Editing a helical minibinder against a multi-ubiquitin domain-containing protein

A tryptophan on a strand, with a proline just after it and a short helix nearby, is the landmark of this site on a multi-ubiquitin domain-containing protein from Hyphomicrobiales. All structures and binding outcomes here are computational estimates, and none has been measured.

Target: MSRSSLPPVAALLDRGKTMAEKHESKLIINKKEYEWPQRVITGTEIKVLANSPADWVVNEIVPGPGGDPEISNDQKVDLDQQSEPKGIKRFTTRKATTSPGAA

Starting binder, 94 residues: SELRRLIREIRRIRREIRREGIKSGAKAMIYLLAYVTPPVSESARRLSRREVRELIRFLRRLLRAFRKEFGVSEEEVRAFFTALTQLIRELASQ

The binder meets the target mainly through helices 2 and 4. Each round edits the parent sequence, meaning the best binder so far, and only predicted improvements carry forward.

Round 1 changes Ala34 to Ile and Leu87 to His. Ala34 rests against target Trp36 and Pro37 and makes a backbone hydrogen bond to Gln38, while Leu87 lies against target Thr44, Asn73 and Asp74. The predicted effect is much weaker binding. No reliable pose emerges. Isoleucine may crowd a close fit, but histidine could equally be responsible.

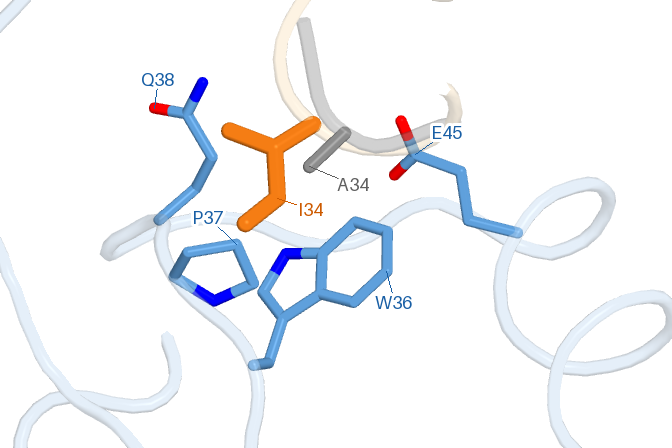
Ala34 to Ile, overlaid on the earlier pose near target Trp36, Pro37 and Gln38, with the old side chain gray, the new one orange and target residues blue. Dashes in these pictures mark polar contacts in a single prediction; the text counts only contacts that most of the models share.

Round 2 changes Glu75 to Asp, Ala83 to Leu and Leu87 to Ile. Glu75 hydrogen-bonds to target Asn51, Ala83 grazes target Thr44, Val48 and Ala54, and Leu87 sits as before. The model predicts severely impaired binding. The placement is uncertain, and shorter reach, added bulk or altered branching could each contribute.

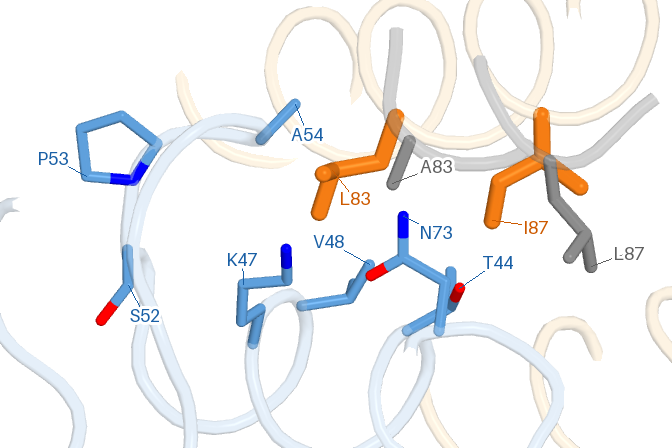
Ala83 to Leu and Leu87 to Ile near target Thr44, Val48, Ala54 and Asn73.

Round 3 changes Tyr35 to Val, Gln86 to Arg and Leu87 to Arg. Tyr35 touches target Met19, Gln86 hydrogen-bonds to the backbone of target Ala54, and Leu87 covers its usual patch. Applied to the parent sequence, these edits are predicted to strongly disfavor binding. With no dependable pose, I can only suggest that lost nonpolar surface or added charge is costly.

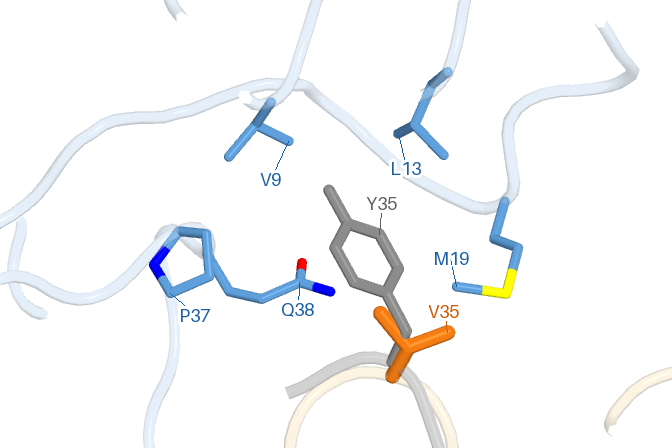
Tyr35 to Val, overlaid on the earlier pose near target Met19, Pro37 and Gln38.

Round 4 changes only Leu33 to Val, where the leucine nestles against target Trp36, Glu45 and Val48. Once the edit is introduced, the design is modelled as a much weaker binder. Valine reaches the same residues, so the contacts do not explain the drop.

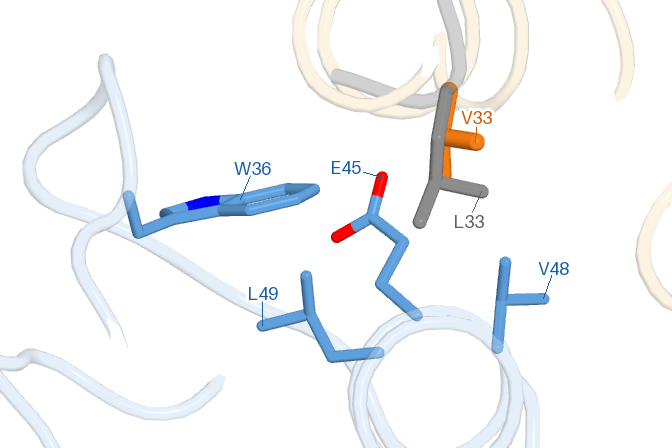
Leu33 to Val beside target Trp36, Glu45 and Val48.

Round 5 changes Glu20 to Asp in helix 1, where the glutamate brushes target Leu12 and Arg15. This variant is predicted to bind far worse than the parent sequence. It has no trustworthy pose. Such light contacts explain little, though aspartate generally suits helices less well.

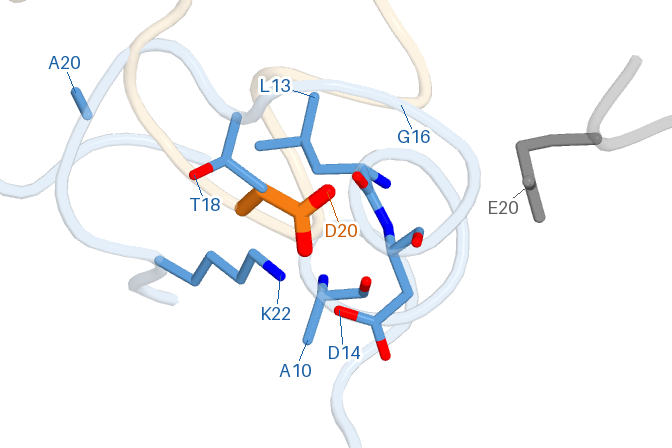
Glu20 to Asp, overlaid on the earlier pose near target Leu13, Asp14 and Thr18.

Round 6 changes Tyr35 to Gln, at the contact with target Met19. As a result, predicted affinity falls sharply. The complex cannot be placed reliably. Since this edit stands alone, it suggests that the broad aromatic ring matters here.

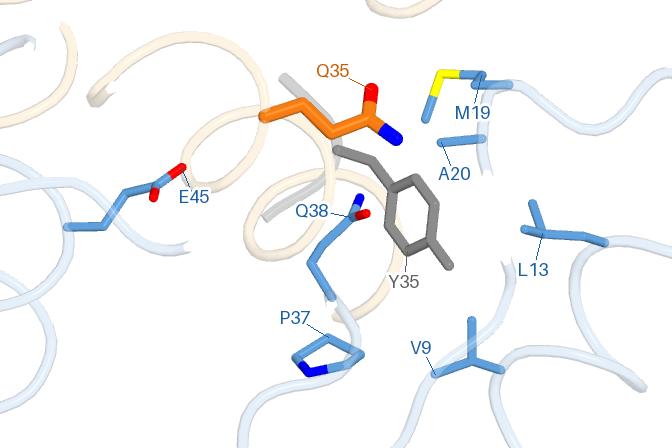
Tyr35 to Gln, overlaid on the earlier pose near target Met19, Pro37 and Gln38.

Round 7 changes Tyr35 to Leu, Thr37 to Val and Glu90 to Tyr. The old residues meet target Met19, Glu45 and Asn73 respectively, the last through a hydrogen bond. The expected effect is weaker binding. In a shifted pose, Leu35 only skims target Leu13 and Gln38, Val37 touches target Glu45 and Val48, and Tyr90 meets target Ala54 and Asp55. The hydrogen bonds from binder positions 34 and 90 disappear, and the new packing probably fails to compensate.

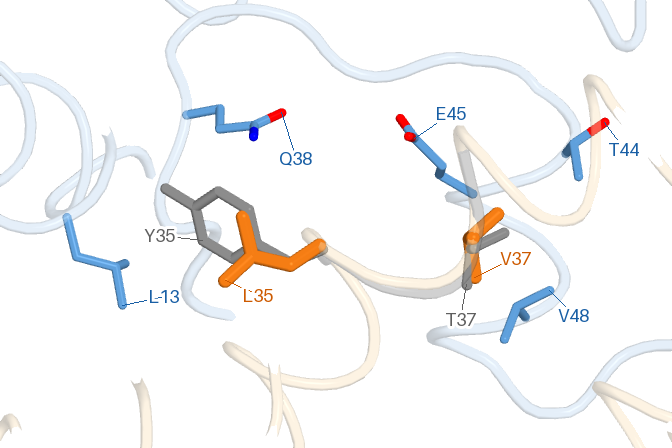
Tyr35 to Leu and Thr37 to Val near target Leu13, Gln38, Glu45 and Val48, with the old binder overlaid on the new pose.

Round 8 changes Leu33 to Val, Val40 to Ile and Ala79 to Asn. Leu33 lies against target Trp36, Glu45 and Val48, Val40 has no consistent partner, and Ala79 grazes target Val48 and Asn51. The model predicts improved binding, so this becomes the parent sequence. The pose shifts, Val33 keeps the leucine's partners, Ile40 still has none, and Asn79 hydrogen-bonds to the backbone of target Ser52. That bond is a plausible help, though it is not isolated. Valine at 33 fared badly alone, so its effect apparently depends on the accompanying edits.

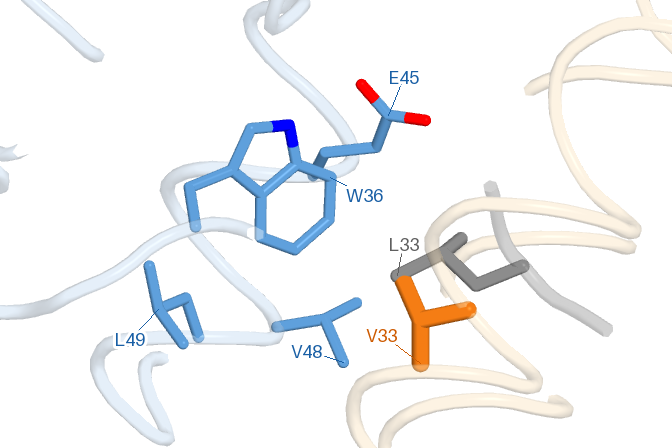
Leu33 to Val beside target Trp36, Glu45, Val48 and Leu49.

Round 9 changes Glu16 to Lys, Glu90 to Thr and Leu91 to Glu. Glu16 touches target Met19, Glu90 hydrogen-bonds to target Asn73, and Leu91 leans on target Asp74. Together the edits are predicted to strongly disfavor binding. The binder docks differently, with Thr90 against target Ala54 and the other two lacking steady partners. Threonine may be too short for the old bond, and Glu91 may be repelled by target Asp74.

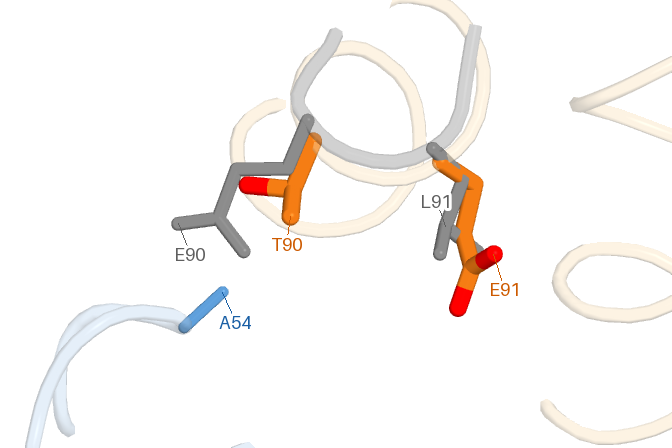
Glu90 to Thr and Leu91 to Glu with target Ala54, the old binder overlaid on the new pose.

Round 10 changes Glu20 to Asp, Thr37 to Ser and Leu87 to Lys. Glu20 now contacts target Met19, Thr37 meets target Glu45, and Leu87 covers target Thr44, Asn73 and Asp74. With these edits, the design is expected to be a much weaker binder. No convincing pose appears. Asp20 was already damaging alone, so this says little about the other two.

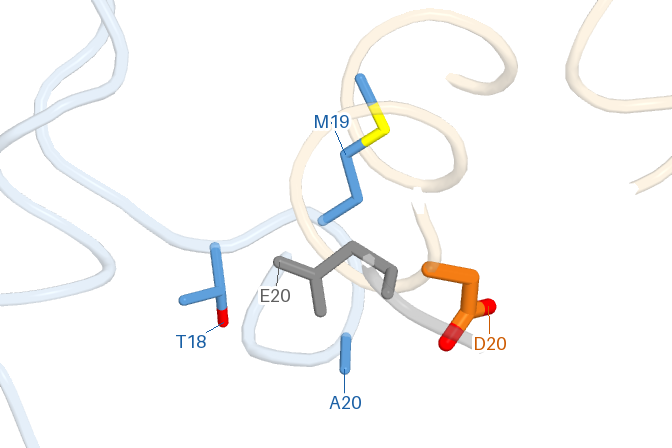
Glu20 to Asp, overlaid on the earlier pose near target Thr18, Met19 and Ala20.

Round 11 changes Tyr31 to Met, Val33 to Lys and Asn79 to Lys. Tyr31 touches target Met19 and Pro37, Val33 sits by target Trp36, Glu45 and Val48, and Asn79 bonds to target Ser52. The variant is modelled as a far worse binder than the parent sequence. In a different pose, Met31 has no steady partner, Lys33 hydrogen-bonds to target Asn51 and the Leu49 backbone, and Lys79 touches that asparagine. Lysine at 33 probably suits the largely nonpolar patch poorly.

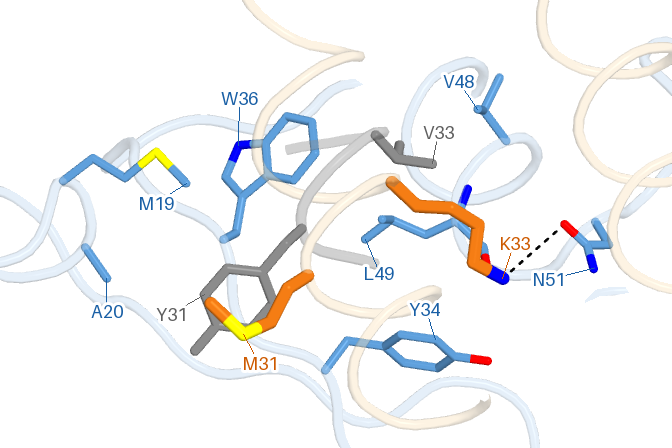
Val33 to Lys and Tyr31 to Met near target Met19, Trp36, Leu49 and Asn51.

Round 12 changes Arg12 to Phe, Ile30 to Phe and Phe80 to Tyr. Arg12 has no regular contact, Ile30 fits against target Trp36, Pro37 and Leu49, and Phe80 against target Val48. Computed affinity drops steeply as a result. The binder adopts another pose, with Phe12 on target Leu12, Phe30 on target Lys32 and Tyr34, and Tyr80 on target Val48 and Asn51. A ring may not fit where Ile30 sat.

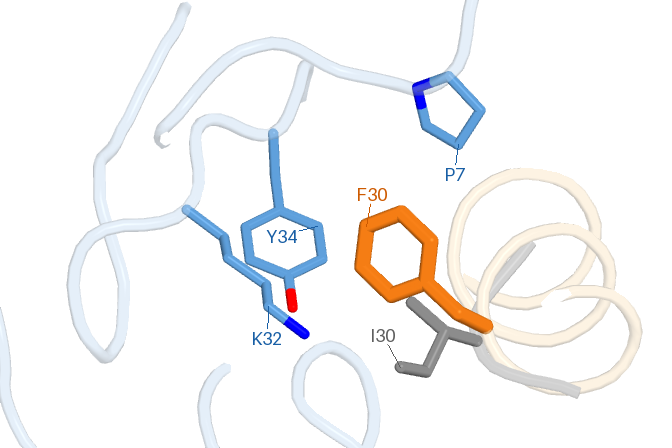
Ile30 to Phe near target Lys32 and Tyr34, with the old binder overlaid on the new pose.

Round 13 changes Glu9 to Tyr, Pro38 to Gln and Ser41 to Arg. The originals lightly brush target Arg15, Glu45 and Asp74 respectively. The computed effect is much weaker binding. Tyr9 meets target Leu6, Pro7 and Val9, Arg41 hydrogen-bonds to target Thr42, and Gln38 finds no lasting partner. The shifted helix 4 loses contacts with target Ala54, Asn73 and Asp74, which may outweigh those gains.

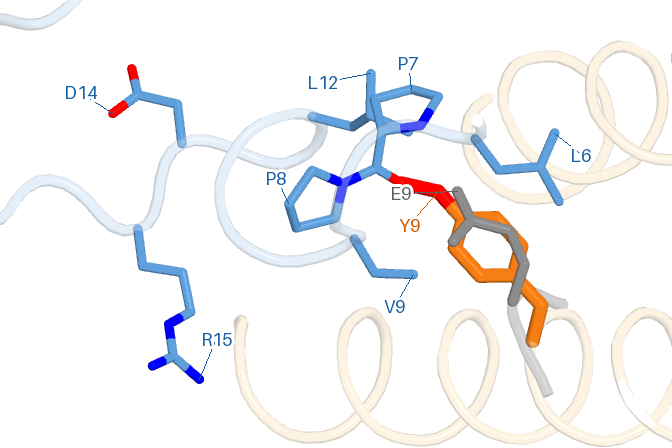
Glu9 to Tyr near target Leu6, Pro7, Val9 and Arg15.

Round 14 changes Arg12 to Glu and Tyr31 to Thr. Arg12 has no steady partner, while Tyr31 spans target Met19 and Pro37. The model predicts greatly impaired binding. The pose is unresolved, and either the missing ring or the reversed charge could be the cause.

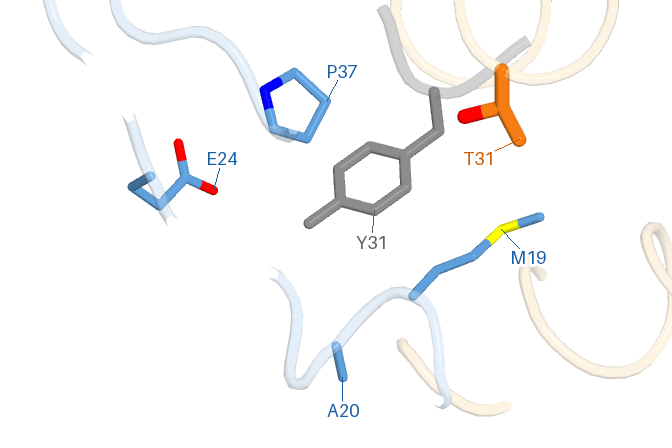
Tyr31 to Thr, overlaid on the earlier pose near target Met19 and Pro37.

Round 15 changes Thr82 to Ala, where the threonine just reaches target Ala54. Applied to the parent sequence, the edit is predicted to favor binding, and it is kept. Ala82 makes equally faint contact, but the pose shifts. Binder Asn79 now hydrogen-bonds to the side chain and backbone of target Asn51, and binder Tyr35 meets target Gln38. Binder Gln86 loses its bond to target Ala54, and binder Ile17 leaves target Met19. The benefit looks indirect, perhaps because small, helix-friendly alanine lets helix 4 settle differently.

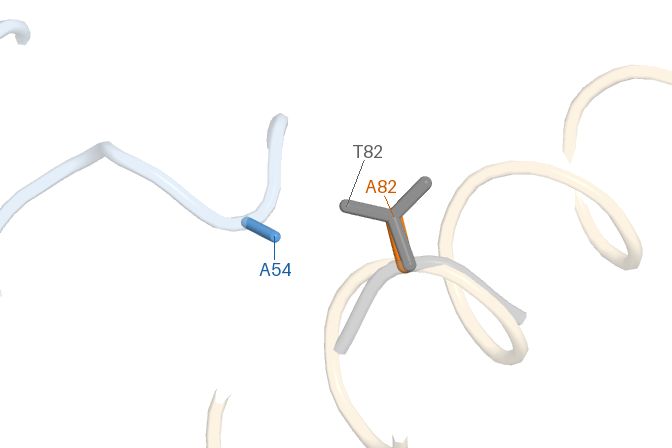
Thr82 to Ala beside target Ala54.

Round 16 changes Tyr35 to Gly, where the ring now lies against target Gln38. Once glycine is in, the design is predicted to become a much weaker binder. No credible pose remains. Glycine removes the packing surface and may also loosen helix 2.

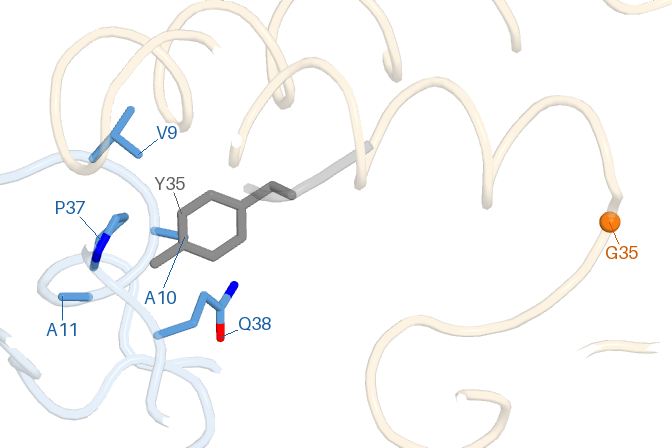
Tyr35 to Gly, overlaid on the earlier pose near target Val9, Pro37 and Gln38.

Round 17 changes Glu16 to Leu, Tyr31 to Ile and Leu87 to Asn. Glu16 touches target Leu13, Tyr31 currently lacks a steady contact, and Leu87 covers target Thr44, Asn73 and Asp74. This variant is expected to bind far worse than the parent sequence. Leu16 keeps its partner and Ile31 gains none, while Asn87 only grazes target Thr44 and Asp74. The pose shifts, and binder Ile30 leaves target Pro37. Thinner packing at 87 is one plausible cause.

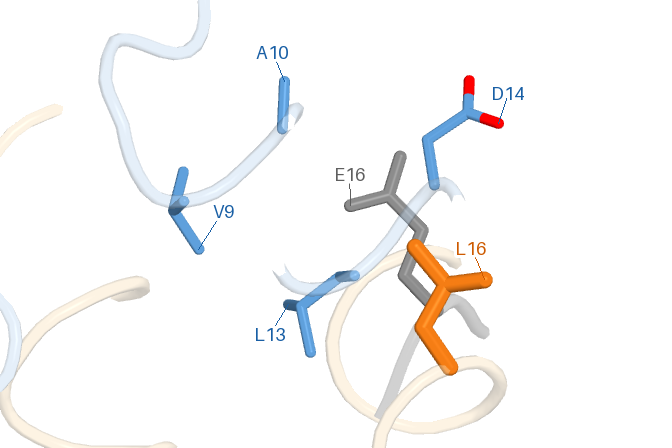
Glu16 to Leu near target Val9 and Leu13.

Round 18 changes Met29 to Phe and Glu76 to Arg. Met29 has no consistent contact, and Glu76 skims target Asn51. As a result, predicted affinity increases, and both edits are kept. Phe29 rests on target Val48, while Arg76 touches target Asn51 and hydrogen-bonds to the backbone of target Val48 and Leu49. Binder Val33 loses target Glu45 as the pose shifts. Arginine suits the free carbonyls at a helix end, and phenylalanine adds nonpolar cover, so either or both may help.

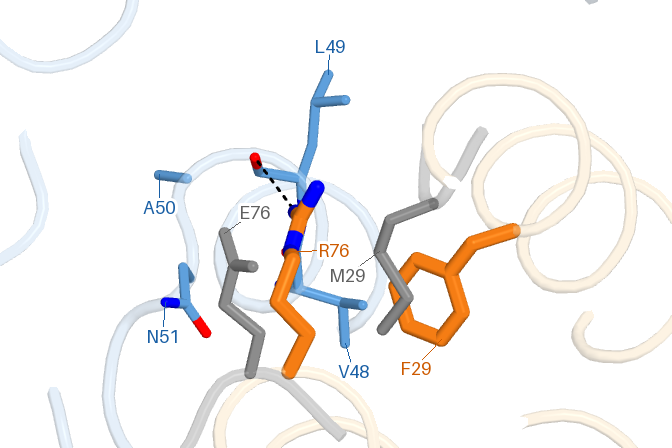
Glu76 to Arg and Met29 to Phe near target Val48, Leu49 and Asn51.

That variant is the overall best, with a confidently modelled interface and far better predicted binding than the start. It carries Met29 to Phe, Leu33 to Val, Val40 to Ile, Glu76 to Arg, Ala79 to Asn and Thr82 to Ala.

Final binder: SELRRLIREIRRIRREIRREGIKSGAKAFIYLVAYVTPPISESARRLSRREVRELIRFLRRLLRAFRKEFGVSEERVRNFFAALTQLIRELASQ

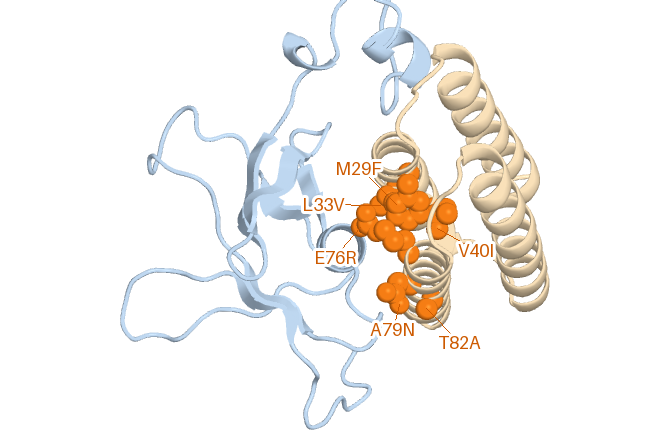
The final complex, with the target pale blue, the binder pale orange and the side chains that differ from the start as orange spheres.

For this target, the predictions favor nonpolar cover over its Trp36, Pro37, Val48 and Leu49, supplied by binder Phe29, Ile30, Val33, Ala34 and Phe80. They favor tyrosines at binder positions 31 and 35, although the partners of those rings vary with the pose. Around target Asn51 and the helix end before it, they favor hydrogen-bonding side chains, here binder Glu75, Arg76 and Asn79, with a small alanine nearby at 82. Target Asn73 and Asp74 are met by binder Leu87 and Leu91, a hydrogen bond from Glu90 and a salt bridge from Arg45.

In the binder, the predictions argue against removing the ring at 35, shortening Glu20 to Asp, or introducing Val33 alone. Replacing Leu87, enlarging Ile30 or Ala34, and putting a charge at 33 or 91 also look risky, though those edits only ever appear alongside others.